Side-chain swaps in a minibinder against an archease domain-containing protein

The target is an archease domain-containing protein from a Candidatus Melainabacteria bacterium.

Target sequence: MHIDADLAPDLGFKVTAERLDKLFEETALALTNIIVDTHTVLRKETRKIELFSTNLDELMHAWLGEINYLFQYEGFLPGEFVVEISNDEAGGYRLNASASGEEIDGRDHEIHTKIKTTLVKEHQLERLDDGSWSASVYVYTSR

Starting binder sequence: ERERERERRERRRELAVFLYMLRDLFFYLKRRVPKETVLKKSQEFLDEDGDGVDEEVIEEAKELLKKLVDMSISEASKEFKEFIKEKVKEV

A model of the two together, with the target as the first chain:
């Protein structure tokens, strides 16, 4: 696989799942595990997220941005995600999700790294021949 | 020549990451706060975290944000994507 050297990520990961909803759940969990061991996160509070896009790559991009900024802007660490994606009548995809977790506490959570942003390249979220789904995500971190 | 290409590549990467960070912040806020606050906070990011970014790019981004804040998220997302591609390519 050739990576565009101009946009080389600090980290990359790939997720495969049988259903699109599960793909989004597992991708968010993978991203969060870059920040913190999600095993250490209690499910005290829930945040709701609603997104819409006509393009799945853009939907995934928005999803990961929302997750990152729950941590960066609000100090919220999610440990579990429940995602439901439906098709809109006008075309496109609507995501309704809950992220369950807790506010960061330096005594309880060891932060591994901070994420600046992510990139989901065009056609890197796709349905595979066996009907499952795959997403590849580039991650840019603070040094 | 090779050194100039490496420097140019690094500048492209730094610019791309910066603009992606702006995009993520802008849309996170747009879903949650009034337009005036979206603009204020996004412009603060440009002014405070834009060290090393060409002033012309910073000003163009500010003008873009003013346009995008009144658009739907879907339309704004497409415009933002094209802006980032264009600015990174120009480096």
């Amino acid at each position: 696989m050739h990576i565009d050297a101009d946009l080389a990520p600090d980290l990359g990961f790939k997720v495969t799942a049988e259903r699109l909803d599960k793909l989004f759940e597992e991708t968010a969990l993978a991203l969060t595990n870059i920040i913190v061991d999600t095993h250490t996160v209690l499910r005290k509070e829930t945040r709701k997220i609603e997104l819409f896009s006509t393009n799945l790559d853009e939907l995934m991009h928005a999803w990961l941005g929302e997750i990152n900024y729950l941590f960066q802007y609000e100090g919220f660490l999610p440990g579990e995600f429940v995602v439901e994606i439906s098709n809109d009548e006008a075309g496109g995809y609507r995501l309704n999700a809950s992220a369950s977790g807790e506010e960061i506490d330096g005594r309880d959570h060891e932060i591994h790294t901070k994420i600046k942003t992510t990139l989901v390249k065009e056609h890197q979220l796709e349905r595979l021949d066996d009907g499952s789904w795959s997403a590849s995500v580039y991650v840019y971190t603070s040094r | 020549e090779r050194e100039r290409e490496r420097e140019r590549r690094e500048r492209r990467r730094e610019l791309a990451v910066f603009l992606y960070m702006l995009r993520d912040l802008f849309f996170y806020l747009k879903r949650r706060v009034p337009k005036e606050t979206v603009l204020k906070k996004s412009q603060e990011f440009l002014d405070e975290d834009g060290d090393g970014v060409d002033e012309e790019v910073i000003e163009e981004a500010k003008e873009l944000l003013k346009k995008l804040v009144d658009m739907s998220i879907s339309e704004a997302s497409k415009e933002f994507k094209e802006f980032i591609k264009e600015k990174v390519k120009e480096v």

All structures and binding changes described here are computational predictions, not experimental observations.

The first candidate carried R23→Y in the binder's first helix, where the arginine had rested against target H61 and hydrogen-bonded to the backbone of target T118. Predicted affinity rose, making this the running best. The tyrosine gave up the hydrogen bond but stayed against H61, which binder Y20 now also reached. An aromatic ring may simply be a better neighbour for that histidine.

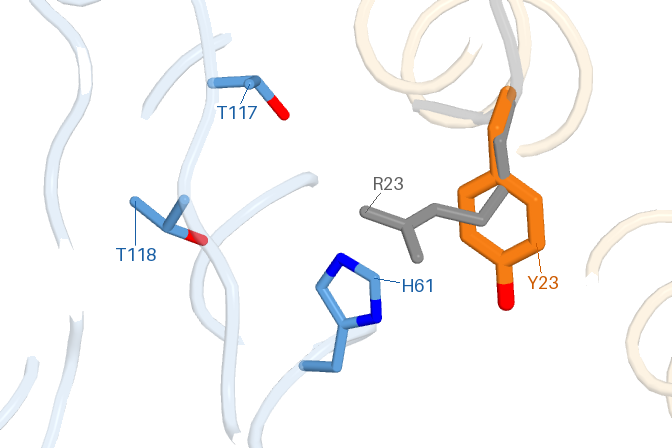
R23→Y near target H61, T117 and T118, with the old side chain gray, the new one orange and target residues blue. The close-ups each come from a single predicted structure, whose polar contacts are dashed; only those that persist from model to model count as bonds in the text.

Next came D24→E, one residue along, at an aspartate that lay against target Y69 and hydrogen-bonded to target T117. Predicted affinity fell steeply, and the swap was dropped. Glutamate kept the bond to T117 but met target G65 instead of Y69. With the charge unchanged, the extra length was the likely problem in this spot between the target's helix and strand.

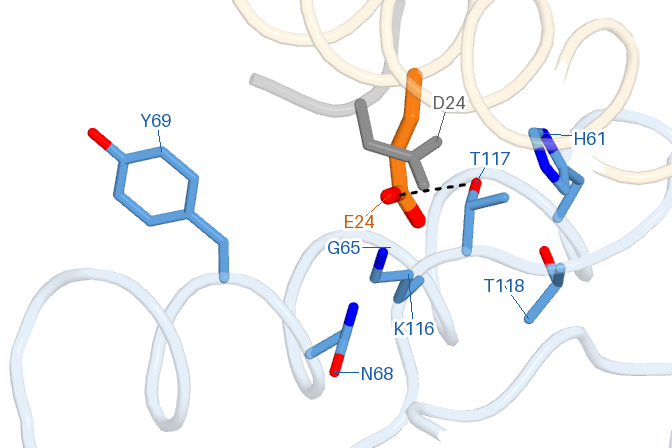
D24→E among target H61, G65, Y69 and T117.

R9→E was paired with K41→R. Binder R9 had formed a salt bridge with target D6, while K41, on the second helix, only grazed target Y73. Predicted affinity was essentially unchanged, so the running best stood. E9 scarcely reached D6, R41 hydrogen-bonded to Y73, and binder R13 left target Y140. Either these contacts mattered little or the changes cancelled.

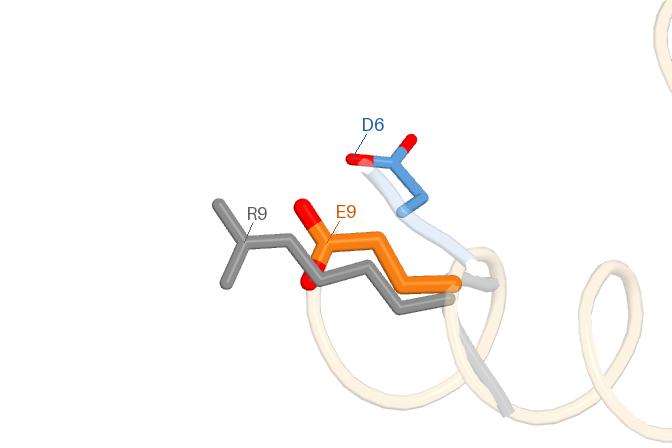
R9→E beside target D6.

Another candidate combined Y28→Q and R31→Y. Binder Y28 had lain across the target's helix at E66, Y69, L70, Y73 and E74, hydrogen-bonding to E74, and R31 had touched target L51 and paired with E66. The pair was rejected with a much lower predicted affinity. Q28 and Y31 found backbone hydrogen bonds to target A62 and F52, respectively, but these probably could not replace a broad aromatic contact and a salt bridge.

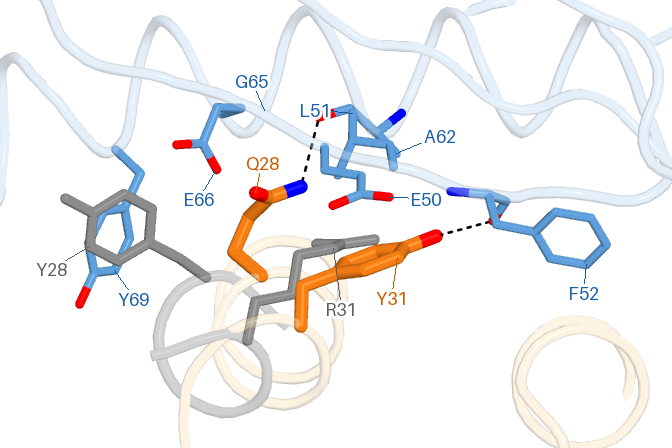
Y28→Q and R31→Y with target L51, F52, A62, E66 and Y69.

L25→E and R31→Q altered the binder leucine lying on target Y69 and Y73 and the arginine that met target L51 and E66. Predicted affinity dropped sharply, and neither was kept. The binder shifted on the target, with E25 making no stable contact and Q31 only brushing L51. Removing a positive charge and adding a negative one plausibly suited this acidic stretch of the target poorly.

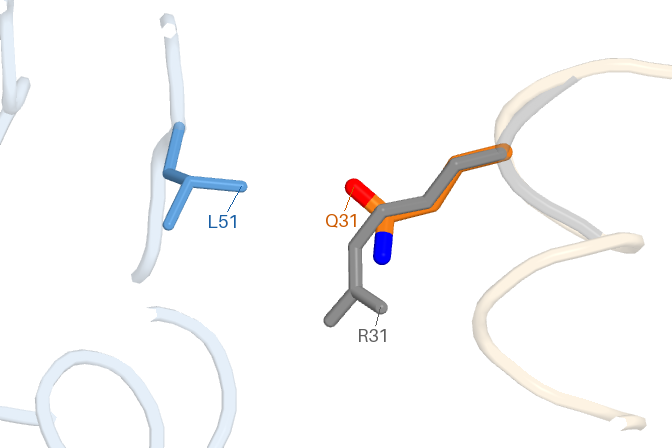
R31→Q near target L51, with the old binder superposed on the new pose.

The following candidate had R13→N and L29→E. Binder R13 had engaged the target's A8 backbone, D10 and Y140, and L29 had leaned on target Y73. This gave a lower predicted affinity and was set aside. Asparagine preserved the hydrogen bond to A8 but lost the D10 salt bridge and the Y140 contact. E29 hydrogen-bonded to target Y69, while binder L25 came off Y73. Losses at either site could have been responsible.

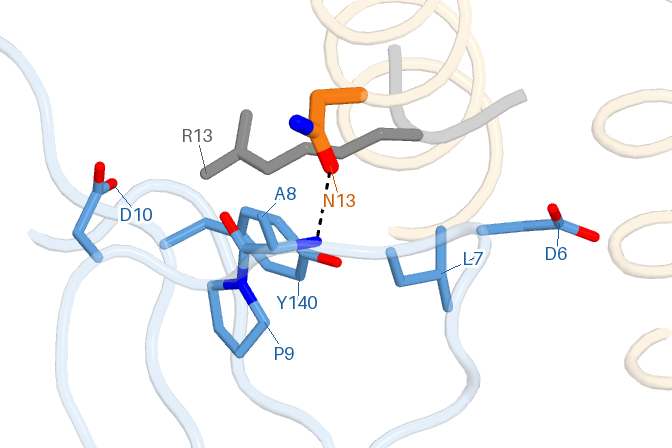
R13→N beside target A8, D10 and Y140.

M21→D came with K85→V. The binder's methionine had lain against target K116, with a backbone hydrogen bond to target Y69, and K85, on the fourth helix, barely reached target M1. Predicted affinity was far lower, and both were discarded. Although D21 formed a salt bridge with K116, the binder moved, losing contacts with target A8, Y69 and Y73, and V85 had no lasting partner. The ion pair seems to have been a poor trade for the methionine's packing.

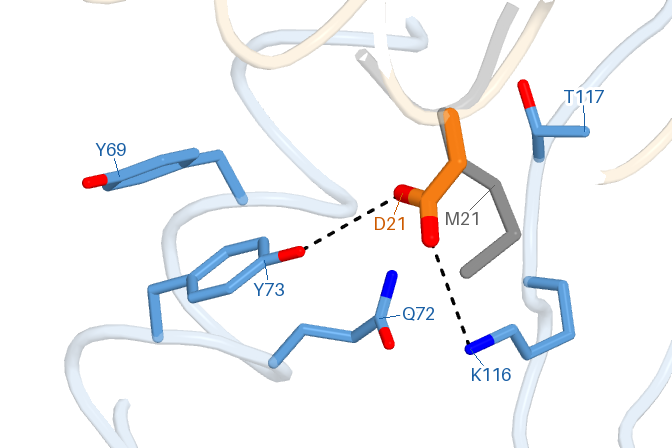
M21→D near target Y69, Y73, K116 and T117.

V17→L and F27→I were tried together. Binder V17 had sat against the target's strand residues K116 and Y140, whereas F27 just skimmed target E66. A large fall in predicted affinity ruled the pair out. L17 retained only Y140, I27 made no stable contact, and binder Y20, M21 and D24 all lost contacts. The larger leucine may have nudged the helix out of place, though the loss of F27 could also have contributed.

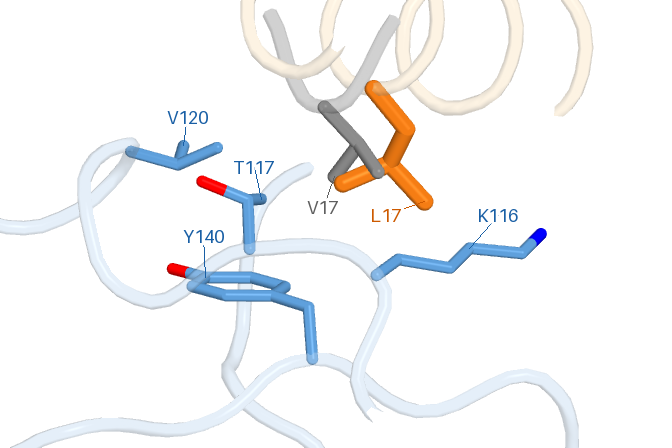
V17→L with target K116, T117 and Y140.

L25→K and S74→Q changed the binder leucine on target Y69 and Y73 and a fourth-helix serine with no regular target contact. Predicted affinity was higher, and both entered the running best. K25 still lay on Y69, though no longer on Y73, and Q74 reached target F52, touching it and hydrogen-bonding to its backbone. That added foothold could explain the gain, as could a positive charge near an acidic surface.

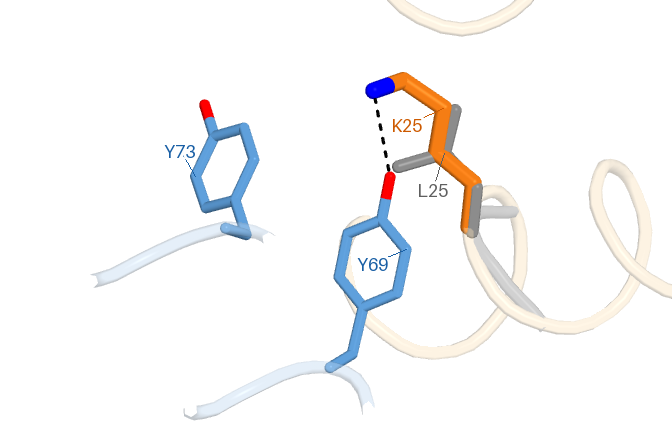
L25→K beside target Y69 and Y73.

R9→T, on its own, replaced the binder arginine paired with target D6. Predicted affinity hardly moved, and the running best kept its arginine. Threonine touched D6 without a salt bridge, and binder Q74 lost its hydrogen bond to target F52. Together with the earlier glutamate at position 9, this suggested that the D6 salt bridge was dispensable.

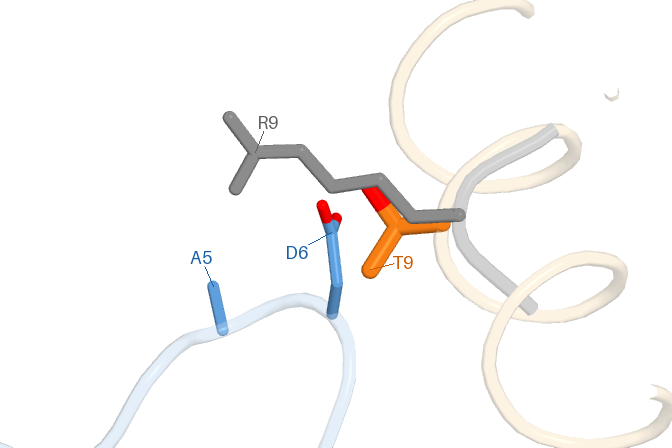
R9→T next to target A5 and D6.

V17→F was combined with K25→L, changing the binder valine against target K116 and Y140 and the lysine on target Y69. Predicted affinity plunged, and the candidate went no further. The complex could not be modelled with confidence, so no new contacts could be assigned. Leucine had been accommodated at 25 before, which made the bulky ring at 17 the likelier cause.

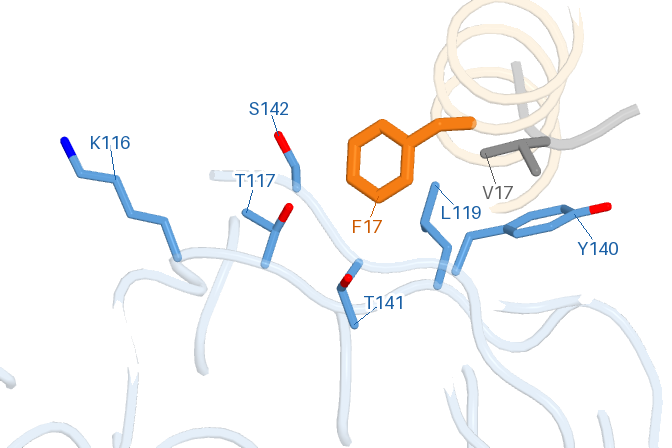
V17→F near target K116, T117, L119 and Y140.

Y28→F and R32→K were chemically conservative swaps, at the binder tyrosine spanning the target's helix from E66 to E74 and an arginine paired with target E66. The candidate had lower predicted affinity and was not kept. K32 preserved the salt bridge, but F28 touched only E66 and Y69, and binder K81 lost a hydrogen bond to target H61. The tyrosine's hydroxyl bond to E74 may have held the ring over L70 and Y73.

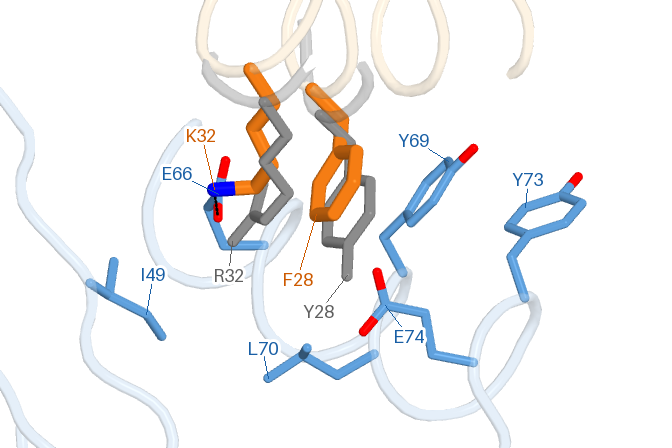
Y28→F and R32→K with target E66, Y69, L70, Y73 and E74.

Then came Y20→L and K41→E. Binder Y20 had contacted target H61, T117 and L119, and K41 had only a glancing contact with target Y73. With a higher predicted affinity, this became the running best. L20 kept T117 and L119 and exchanged H61 for target M1, while binder M21 regained contact with T117. E41 both rested on Y73 and hydrogen-bonded to it. A closer nonpolar fit at 20 and a new hold on Y73 could each have helped.

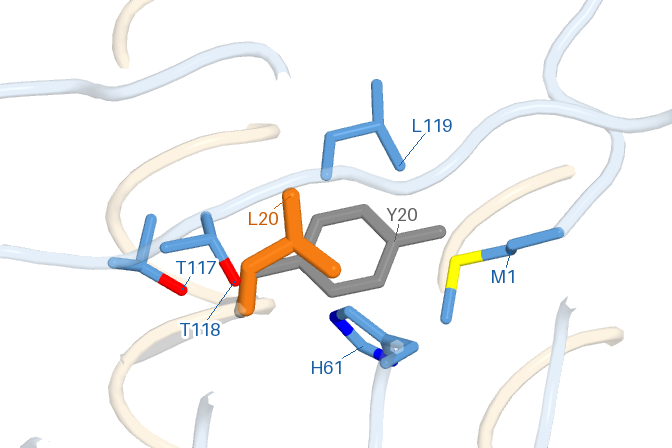
Y20→L among target M1, H61, T117 and L119.

L29→M replaced the binder leucine leaning on target Y73. Predicted affinity went down, so leucine stayed. Methionine made no stable target contact, binder Y28 lost its packing against target Y73 and E74, and binder E41 no longer rested on Y73. The branched leucine appeared to support this whole cluster better than a flexible chain did.

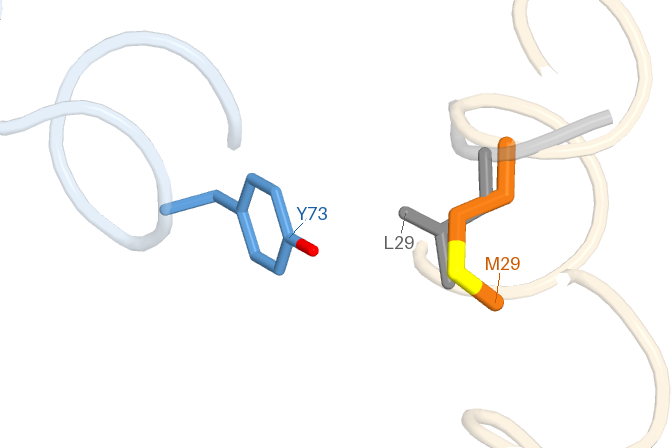
L29→M beside target Y73.

L20→Y and K25→L restored starting residues where the binder's leucine touched target M1, T117 and L119 and its lysine touched Y69. Predicted affinity declined, and the running best was retained. Y20 returned to target H61 and L25 to Y73, but binder M21 lost T117 and E41 lost its hold on Y73. This supported L20 and K25 as a pair without separating their effects.

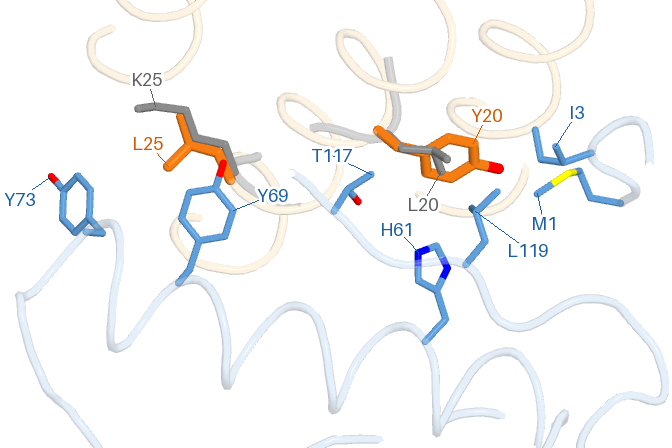
L20→Y and K25→L with target M1, H61, Y69, Y73, T117 and L119.

E41→G removed the binder side chain that rested on and hydrogen-bonded to target Y73. The result was lower predicted affinity, and E41 was kept. Glycine made no stable contact and nothing else changed at the interface, suggesting that the grip on Y73 counted, although glycine could also have loosened the second helix.

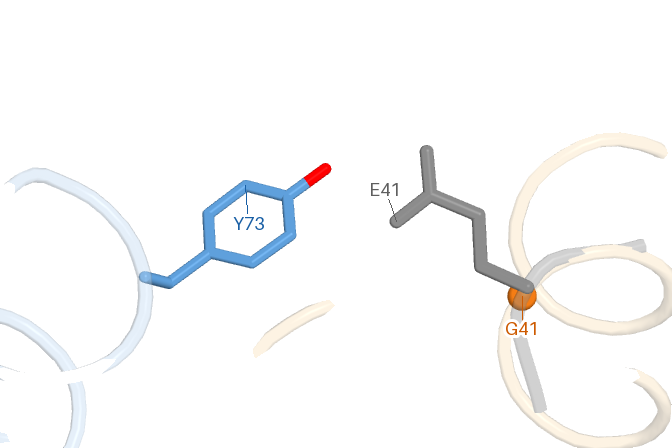
E41→G next to target Y73.

R31→N and K85→T changed the binder arginine that met target L51 and E66 and a lysine that grazed target H2. Predicted affinity was again lower, and neither was carried forward. N31 hydrogen-bonded to E66 and T85 to the H2 backbone, but the salt bridge and L51 contact were gone, and binder Y28, L29 and E41 lost packing around target L70 and Y73. Asparagine probably lacked the reach and charge that position 31 needed.

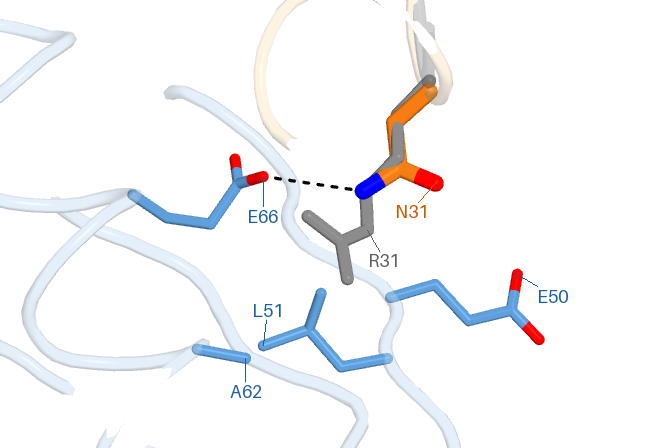
R31→N near target L51, A62 and E66.

V17→G was tested with R32→K, at the binder valine on target K116 and Y140 and the arginine paired with target E66. Predicted affinity came out much lower, and both were dropped. K32 again kept the salt bridge, but G17 barely met the target, and binder D24, K25 and Y28 lost packing on target Y69 or L70. Glycine likely left a gap and weakened the helix, though the lysine's share was not isolated.

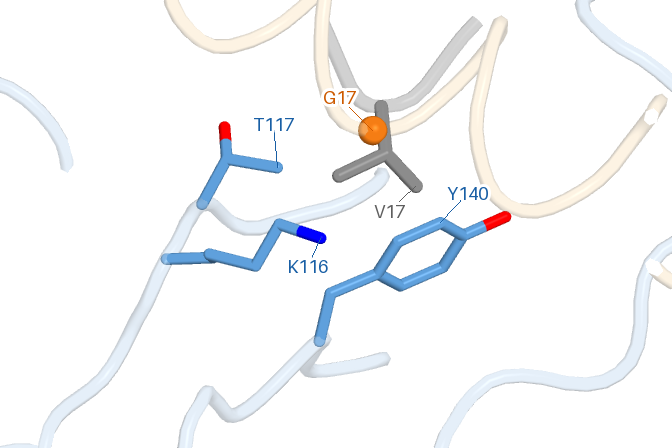
V17→G with target K116, T117 and Y140.

L20→E and E41→N replaced the binder leucine against target M1, T117 and L119 and the glutamate holding target Y73. Predicted affinity fell a long way, leaving the running best in place. E20 touched the same residues as leucine, N41 hardly reached Y73, and binder M21 lost T117. Putting a charge in a largely nonpolar site probably compounded the loss at Y73.

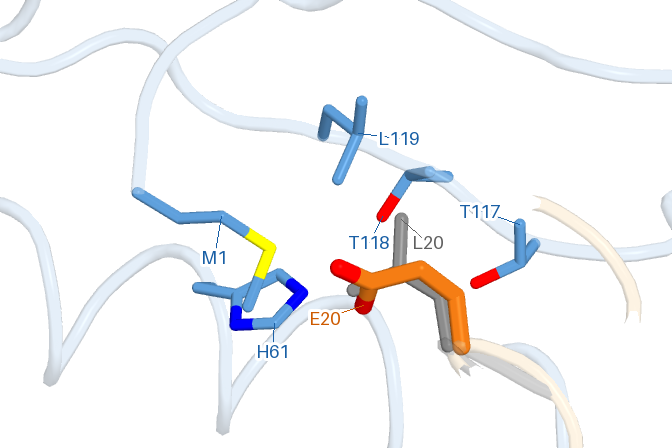
L20→E among target M1, H61, T117 and L119.

The best design overall carried Y20→L, R23→Y, L25→K, K41→E and S74→Q. It had a confidently modelled interface and a much higher predicted affinity than the starting binder.

Final binder sequence: ERERERERRERRRELAVFLLMLYDKFFYLKRRVPKETVLKESQEFLDEDGDGVDEEVIEEAKELLKKLVDMSIQEASKEFKEFIKEKVKEV

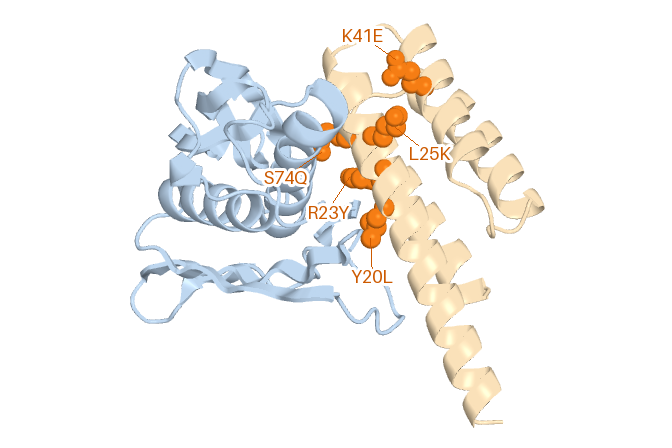
The final complex, with the target pale blue, the binder pale orange and side chains that differ from the start as orange spheres.

The predictions favor a binder whose first helix fits closely against both the target's strands and its helix. On the strand side, they favor valine at binder position 17 against target K116 and Y140, leucine at 20 against M1, T117 and L119, methionine at 21, and a short aspartate at 24 bonding to T117. Along the target's helix, they favor tyrosine at binder 23 on H61, tyrosine at 28 reaching E74, arginines at 31 and 32 facing E66, and leucine at 29 with glutamate at 41 around Y73. Binder R13 paired with target D10, K25 on Y69 and Q74 on F52 also belong to the favored design, while position 9 looks tolerant.

Single swaps argue against a longer acid at 24, methionine at 29 and glycine at 41. Paired swaps, with less certainty about the cause, argue against larger side chains or glycine at 17, acids at 20, 21, 25 or 29, and losing the tyrosine at 28 or the arginine at 31. A new hydrogen bond or salt bridge rarely raised predicted affinity when it came at the expense of existing packing.